Student: How can an antibody grip a site that sets aromatic and aliphatic side chains beside a run of acidic ones? The target is a YbjN domain-containing protein from Flavobacteriaceae.

Target: MNNKEIAAELSKLNNIRIVDDNPGYWVILLENFQLHIITDEKANRMRIICPIKDTSDLKKNQLKEAMQAHFHKALDTKYAIYDERIWSVYTHYLKELTAEMFLDAISQVFHGANNFGDSYSSSNLFFSAGDT

Starting Fv: VH: DVQLQESGPSLVKPSQTLSLTCSVTGDSITNSRRSWIRKFPGNRLEYMGYVTKSGGTRYNPSLKSRISITRDTSKNQYYLDLNSVTTEDTATYYCANDDDGYWGQGTLVTVSA VL: DIVLTQSPATLSVTPGNSVSLSCRASQSVLAFLHWYQQKSHESPRLLIKYASILESGIPSRFRGRGRGTRFRLSINSVETEDFGMYFCQQDLKTLLTFGGGTKLEIK

Structure prediction before any mutation:
């Protein structure tokens, strides 16, 4: 994709409030989460970042659980700490990104943020712990 | 409707502790971070610190040795204590839920001998 | 610490004219920059969140733009109720900081 194609895909979404529609940086509201979509066409990179909470609000095992989630549940997203906050993060090459992958990335970042402290899942799917 | 109200003394002597209360109505103080912000003469704003949803604190490093922010969730109140004040601490003090853009009316505190 | 530099310090304008206020960050804050208005003897009022999100009840003549280190607040056709102080604030780094402010006054 390029910046024009990203803007076009965002403009089609009915359940998302697009707040900033500048090439290379978009801010979207999805429920109570703000997703920041950042591209660099020269570097061929796209990122979606979403702040979750202050690290002082973390319970004892949540960082370990977040790290464990990266193996099966986070899919293409990661949890990351930056400046005493925890974030849901997605990165991908921009040119190789398809519209379908881009929309899925938005969904994954949102679900990862929303499910932090619970399932830690980036999708609607749950894998049973006894289903190994 | 959400309201924040600062209360406390308007005059504090140098070397004393400035103590302020923020009373919150229409929202639980555990739903968002709760901040203290001050405005000096000459319109400069300074972010003093906040208490998080779970009760953790973050302080401005310039105030770190003098500041304490606490809360009482049963009263839906949170507090500012600023130790060892000087005349340079004269300011209007605001409590705020700055995530949602709700601020108290502000209280002027003068530090004078 | 992230330093926010606002310019000009004072902006004199005749009502009906348009203005643009500047905020520059010492390092990138992405889009984590907010704009406040403060009128005399009032509390700060949040106008714009995350560089360009207009808050509920804020007139559409206000527009925010920018990202990274350079941000602007525009007011199209300034009205008499718009005079006062304007502050930018960053919310990316833990030490939240304010700009020094721009005073918007009648010419």
């Amino acid at each position: 994709m390029n910046n024009k194609e990203i803007a076009a895909e965002l403009s089609k979404l009915n359940n998302i409030r697009i707040v900033d529609d500048n090439p290379g940086y978009w801010v979207i509201l999805l429920e109570n989460f703000q997703l920041h979509i950042i591209t660099d066409e020269k570097a061929n990179r796209m990122r979606i970042i979403c702040p979750i909470k202050d690290t002082s609000d973390l319970k004892k095992n949540q960082l370990k659980e977040a790290m464990q989630a990266h193996f099966h549940k986070a899919l293409d997203t990661k949890y990351a700490i930056y400046d005493e906050r925890i974030w849901s993060v997605y990165t991908h090459y921009l040119k190789e990104l398809t519209a379908e992958m881009f929309l899925d990335a938005i969904s994954q970042v949102f679900h990862g943020a929303n499910n932090f402290g619970d399932s830690y899942s980036s999708s609607n799917l749950f894998f049973s712990a006894g289903d190994t | 409707d959400v309201q924040l109200q600062e209360s406390g003394p308007s005059l504090v002597k140098p070397s004393q502790t400035l103590s302020l209360t923020c009373s919150v109505t229409g929202d639980s103080i555990t739903n968002s971070r709760r901040s203290w912000i001050r405005k000096f003469p000459g319109n400069r704003l300074e972010y003093m610190g906040y208490v998080t949803k779970s009760g953790g604190t973050r302080y401005n490093p310039s105030l770190k040795s003098r500041i304490s922010i606490t809360r009482d969730t049963s009263k839906n109140q949170y507090y500012l204590d600023l130790n060892s004040v000087t005349t340079e601490d004269t300011a209007t003090y605001y409590c705020a839920n700055d995530d949602d853009g709700y601020w108290g009316q502000g209280t002027l505190v003068t530090v004078s001998a | 610490d992230i330093v926010l530099t606002q310019s000009p310090a004072t902006l004199s304008v005749t009502p009906g004219n348009s203005v643009s206020l500047s905020c520059r960050a010492s390092q990138s804050v992405l889009a984590f920059l907010h704009w406040y208005q403060q009128k005399s003897h009032e509390s700060p009022r949040l106008l714009i969140k995350y560089a360009s999100i207009l808050e509920s009840g804020i007139p559409s003549r206000f527009r925010g733009r920018g990202r990274g280190t350079r941000f602007r607040l525009s007011i199209n056709s300034v009205e008499t109720e718009d005079f006062g102080m304007y502050f930018c604030q960053q919310d990316l780094k833990t030490l939240l900081t304010f700009g020094g402010g721009t005073k918007l006054e009648i010419k």

Tutor: It has to cover nonpolar surface while giving buried polar groups partners. All structures and binding effects here are computed, not measured. Numbering is sequential along each chain, and the baseline is the best design so far.

Student: Is the VL Y50R/I53Y variant a stronger binder?

Tutor: No, it is predicted to be far weaker. In the baseline, VL Tyr50 lies against target Val27, Gln34 and His36 and hydrogen-bonds to Gln34, while VL Ile53 meets target Val19, Val27 and Leu29. Charge and bulk may suit this largely nonpolar patch poorly, but the variant has no reliable pose to inspect.

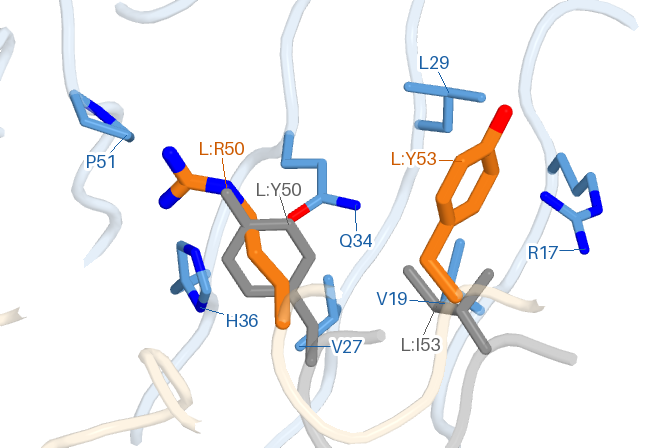
VL Y50R/I53Y, with old side chains gray, new ones orange, and target residues including Val27, Leu29 and Gln34 blue. In every panel, a dashed line is a polar contact in that particular model; the discussion ignores those that don't recur across predictions.

Student: Rank VL Y50L/S52T against the baseline: which binds more strongly?

Tutor: The baseline, by prediction. Leucine cannot make the tyrosine's hydrogen bond to target Gln34, and VL Ser52 only grazes target Val19. The new contacts are uncertain, so neither edit can be singled out.

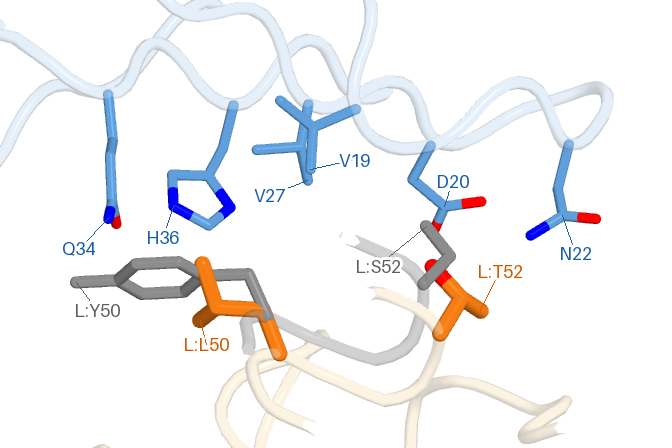
VL Y50L/S52T near target Val19, Val27, Gln34 and His36.

Student: I need a binder at least as good as the baseline. Does VL F32L clear that bar?

Tutor: No, its predicted binding falls far short. VL Phe32 rests against target His36 and Trp87. Leucine's placement is unresolved, but it probably cannot match a flat ring against those aromatic neighbours.

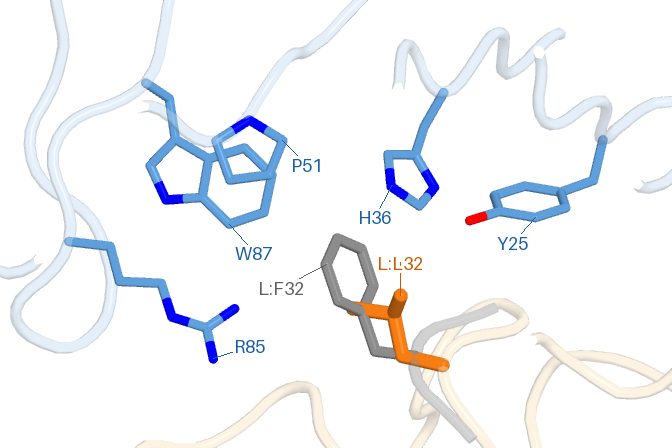
VL F32L near target His36 and Trp87.

Student: Does VH Y50F/R58L bind more strongly?

Tutor: No, far more weakly in the model, with no dependable pose. VH Tyr50 hydrogen-bonds to target Asp54, and VH Arg58 forms salt bridges with target Asp54 and Glu84 and a hydrogen bond to Thr55. Nonpolar replacements would leave those groups without their partners.

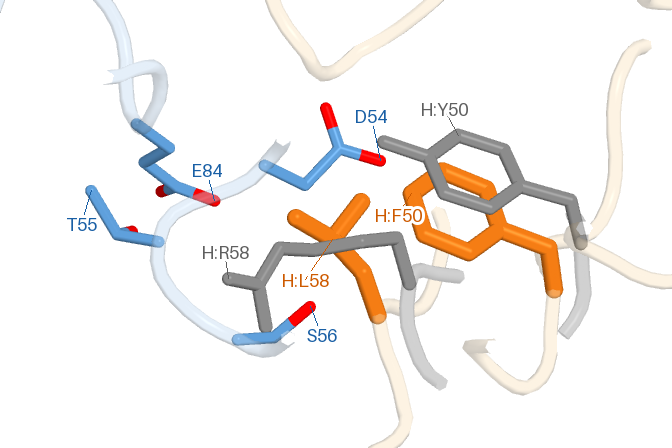
VH Y50F/R58L near target Asp54, Thr55 and Glu84.

Student: Which binds more strongly, VL K93R or the baseline?

Tutor: The baseline is predicted to. VL Lys93 hydrogen-bonds to target Tyr82 and leans on Asp83. Arginine keeps the charge, so its broader tip may be the difficulty, though its position is uncertain.

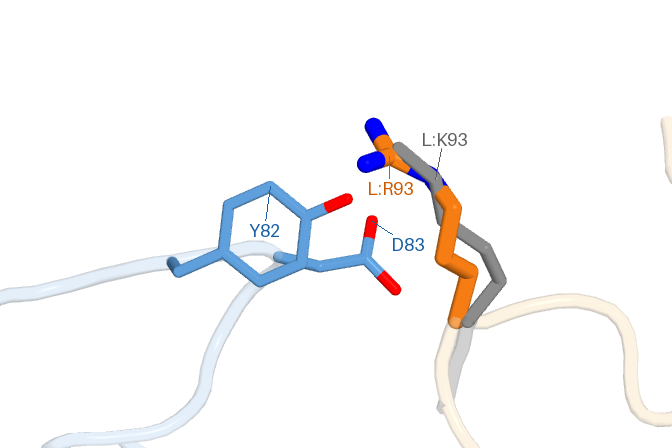
VL K93R laid onto the baseline pose, beside target Tyr82 and Asp83.

Student: Does VH G55Y/VL L30N at least match the baseline?

Tutor: No, its computed binding falls far short, without a trustworthy pose. VL Leu30 covers target Tyr25 and Ile38, a job that polar asparagine probably does poorly. VH Gly55 only brushes target Asp57, but tyrosine there could also strain the loop.

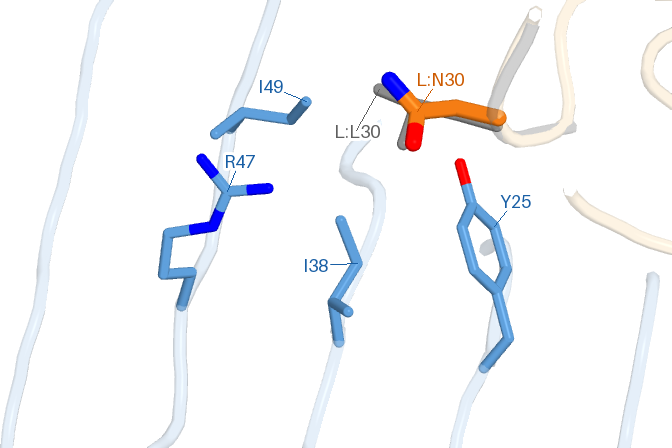
VL L30N laid onto the baseline pose, near target Tyr25 and Ile38.

Student: Is VH S54R/VL T94I a stronger binder?

Tutor: Yes, it is predicted to be stronger, and it becomes the baseline. VL Ile94 gives up threonine's side-chain hydrogen bonds to target Asp83, keeps the backbone one, and packs against Asp83 and Glu84. VH Arg54 likewise loses serine's side-chain bonds to target Ser56 and Asp57 but keeps its backbone bond to Asp57, close to the like charge of target Lys59.

Nearby, VL Lys93 gains a salt bridge to target Asp83 and VL Leu92 a backbone bond to target Arg85, while contacts to target Ser56 and Ile38 lapse. The VL loop may be better seated, but this round cannot divide the credit.

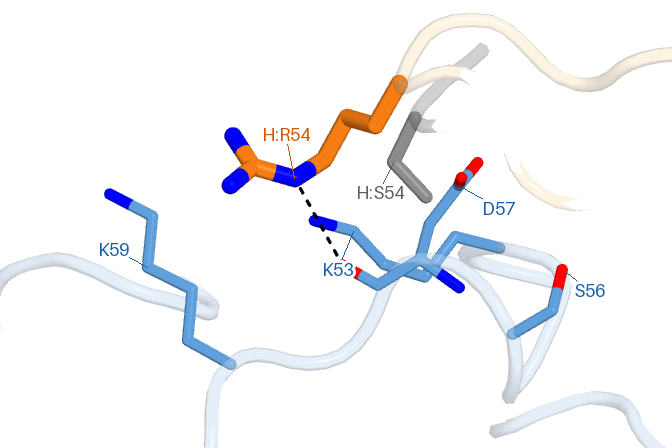
VH S54R near target Ser56, Asp57 and Lys59.

Student: How does VH T52K/R54P rank against this new baseline?

Tutor: The baseline is expected to bind far more strongly. VH Thr52's side chain and VH Arg54's backbone both hydrogen-bond to target Asp57. No clear pose emerges, but lysine may be too long, and proline lacks a backbone NH to donate.

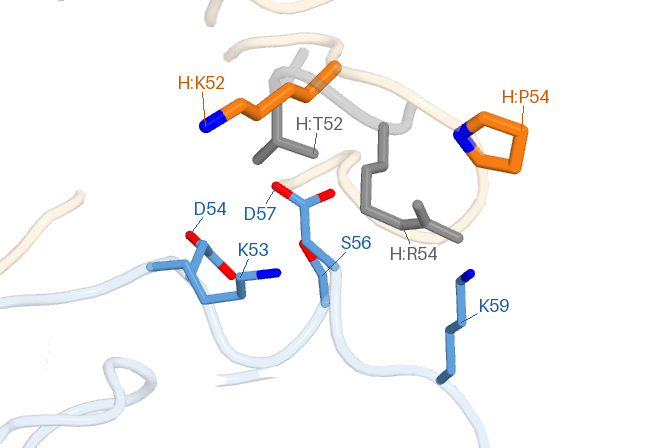
VH T52K/R54P laid onto the baseline pose, near target Asp54 and Asp57.

Student: Does VH T52A/VL I94S clear the bar?

Tutor: No, it is predicted to fall far short, and cannot be placed reliably. Alanine removes the hydroxyl that bonds to target Asp57, and serine removes much of the surface lying against target Asp83 and Glu84. Either loss could matter.

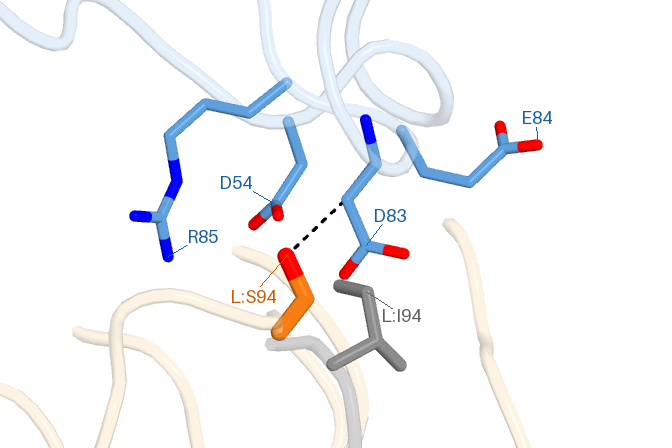
VL I94S near target Asp83 and Glu84.

Student: Is the reversion VL I94T a stronger binder on its own?

Tutor: No, it is modelled as far weaker. This isolates VL Ile94 as important, at least alongside VH Arg54. Threonine's contacts are unresolved here, but it probably offers less packing against target Asp83 and Glu84; even acidic residues have carbon surface to cover.

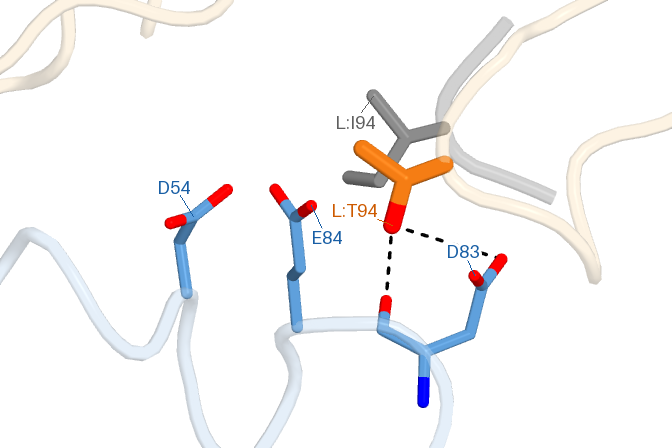
VL I94T near target Asp54, Asp83 and Glu84.

Student: Rank VL F32R/S52K against the baseline.

Tutor: The baseline binds far more strongly in the prediction, and the variant's pose is uncertain. VL Ser52 only skims target Val19 and Asn22. Losing the ring against target His36 and Trp87 is a plausible cause, as with VL F32L, though lysine may contribute.

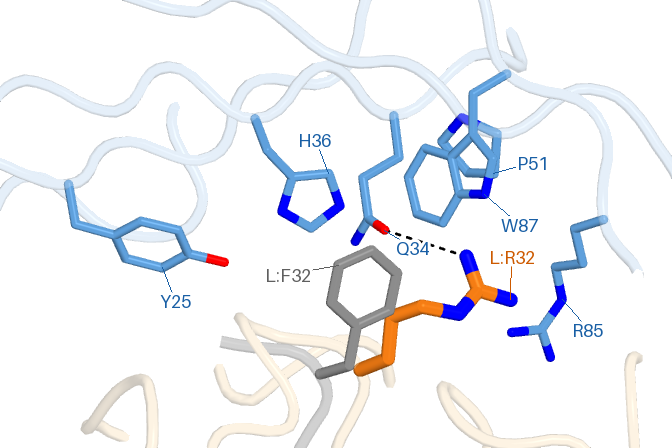
VL F32R near target His36, Arg85 and Trp87.

Student: Is VL Y50V/D91S at least as good as the baseline?

Tutor: Yes, its predicted binding far surpasses it, and both edits carry forward. VL Val50 touches target Val27 in place of tyrosine's contacts with Gln34 and His36. VL Ser91 keeps the backbone hydrogen bond to target Arg85 but loses aspartate's salt bridge. Contacts are mostly lost, so they do not explain the gain. Less crowding, or no longer burying a carboxylate, might.

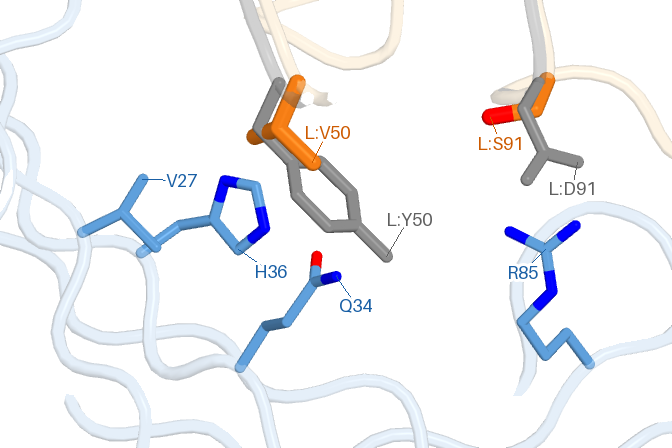
VL Y50V/D91S near target Val27, Gln34, His36 and Arg85.

Student: Does VL L96H make a stronger binder?

Tutor: Yes, stronger by computation, so it joins the baseline. VL Leu96 has no steady target contact, and histidine only just reaches target Arg85. The benefit may be indirect: VH Tyr50 and VL Ile94 now pack against target Asp54, and VL Gly66 gains a backbone bond to target Asp20, although the isoleucine's packing on target Asp83 goes.

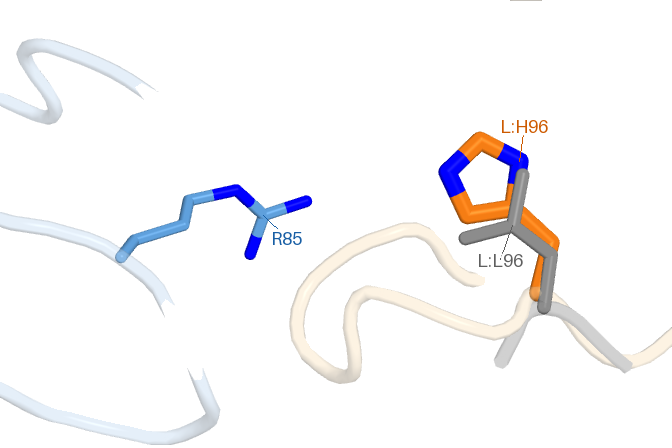
VL L96H near target Arg85.

Student: Which is stronger, VL A31V or that baseline?

Tutor: The baseline, by a large predicted margin. Both residues sit against target Val19 and Tyr25, but valine loses alanine's backbone hydrogen bond to Tyr25. VL contacts with target Leu29 and Asp20 also disappear, suggesting that the branched side chain pushes this edge away.

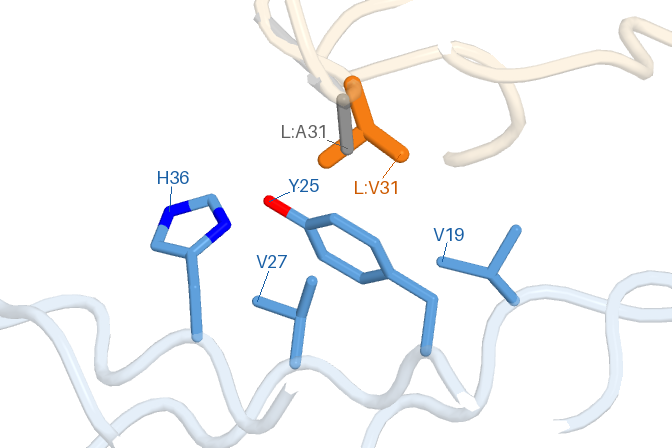
VL A31V near target Val19 and Tyr25.

Student: Does VH R54S/VL I94T meet the baseline's standard?

Tutor: No, its modelled binding falls short. VH Ser54 recovers its hydrogen bonds to target Ser56 and Asp57. VL Thr94 keeps the backbone bond to target Asp83 but loses the packing on Asp54, Glu84 and Arg85, and VH Arg58 trades target Asp54 and Thr55 for Asp83. The recovered bonds apparently do not compensate.

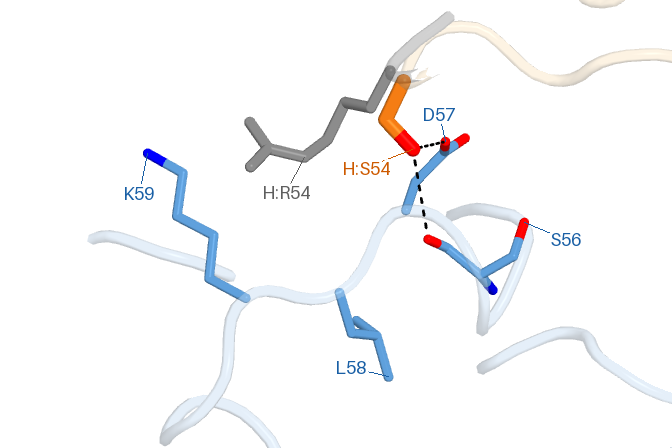
VH R54S near target Ser56, Asp57 and Lys59.

Student: Is VL S52R/I94L a stronger binder?

Tutor: No, it is predicted to be far weaker. VL Arg52 gains a salt bridge to target Asp20 but loses serine's bond to the Ile18 backbone and its contact with Val19. VL Leu94 still reaches target Asp83 and Arg85, but no longer Asp54 or Glu84. VL Arg63 also loses its salt bridge to target Asp21. Fit seems to outweigh the new charge pair.

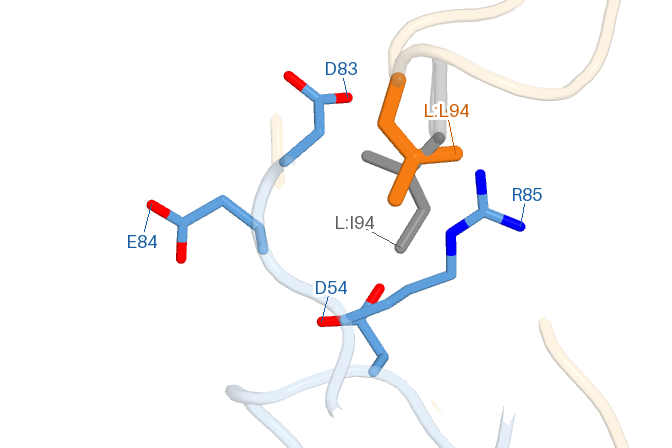
VL I94L near target Asp54, Asp83, Glu84 and Arg85.

Student: Which design is best overall?

Tutor: The one carrying VH S54R and VL Y50V/D91S/T94I/L96H. It has a confidently modelled interface and is predicted to bind far more strongly than the start.

Final Fv: VH: DVQLQESGPSLVKPSQTLSLTCSVTGDSITNSRRSWIRKFPGNRLEYMGYVTKRGGTRYNPSLKSRISITRDTSKNQYYLDLNSVTTEDTATYYCANDDDGYWGQGTLVTVSA VL: DIVLTQSPATLSVTPGNSVSLSCRASQSVLAFLHWYQQKSHESPRLLIKVASILESGIPSRFRGRGRGTRFRLSINSVETEDFGMYFCQQSLKILHTFGGGTKLEIK

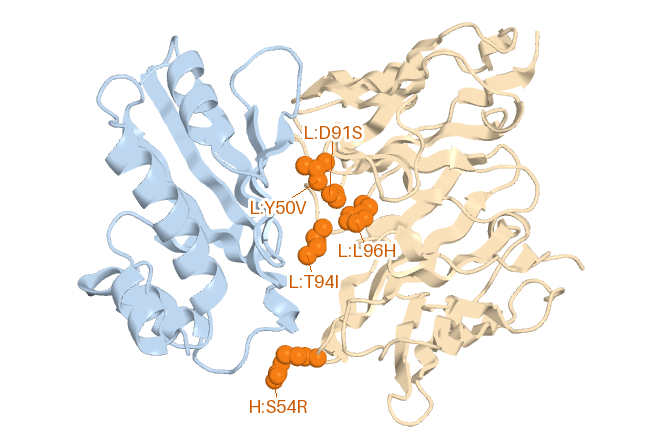
The final complex, with the target pale blue, the binder pale orange and side chains that differ from the start as orange spheres.

Student: What does this target want from a binder?

Tutor: On the nonpolar side, the predictions favor an aromatic VL Phe32 against target His36 and Trp87, with hydrophobic VL Leu30 and small VL Ala31 against target Tyr25. On the acidic side, they favor hydrogen-bond donors and positive charge: VH Tyr50, Thr52 and Arg58 facing target Asp54, Asp57 and Glu84, and VL Lys93 by target Asp83. VL Ile94 adds branched nonpolar packing among those acids, and VL His96 seems to help indirectly. VL Val50 and Ser91 are supported only as a pair, and VH Arg54 only together with VL Ile94.

The predictions argue against enlarging VL Ala31, removing the VL Phe32 ring, reshaping VL Ile94 or stripping the VH donors. They also give no support to adding positive charge simply because the site is acidic.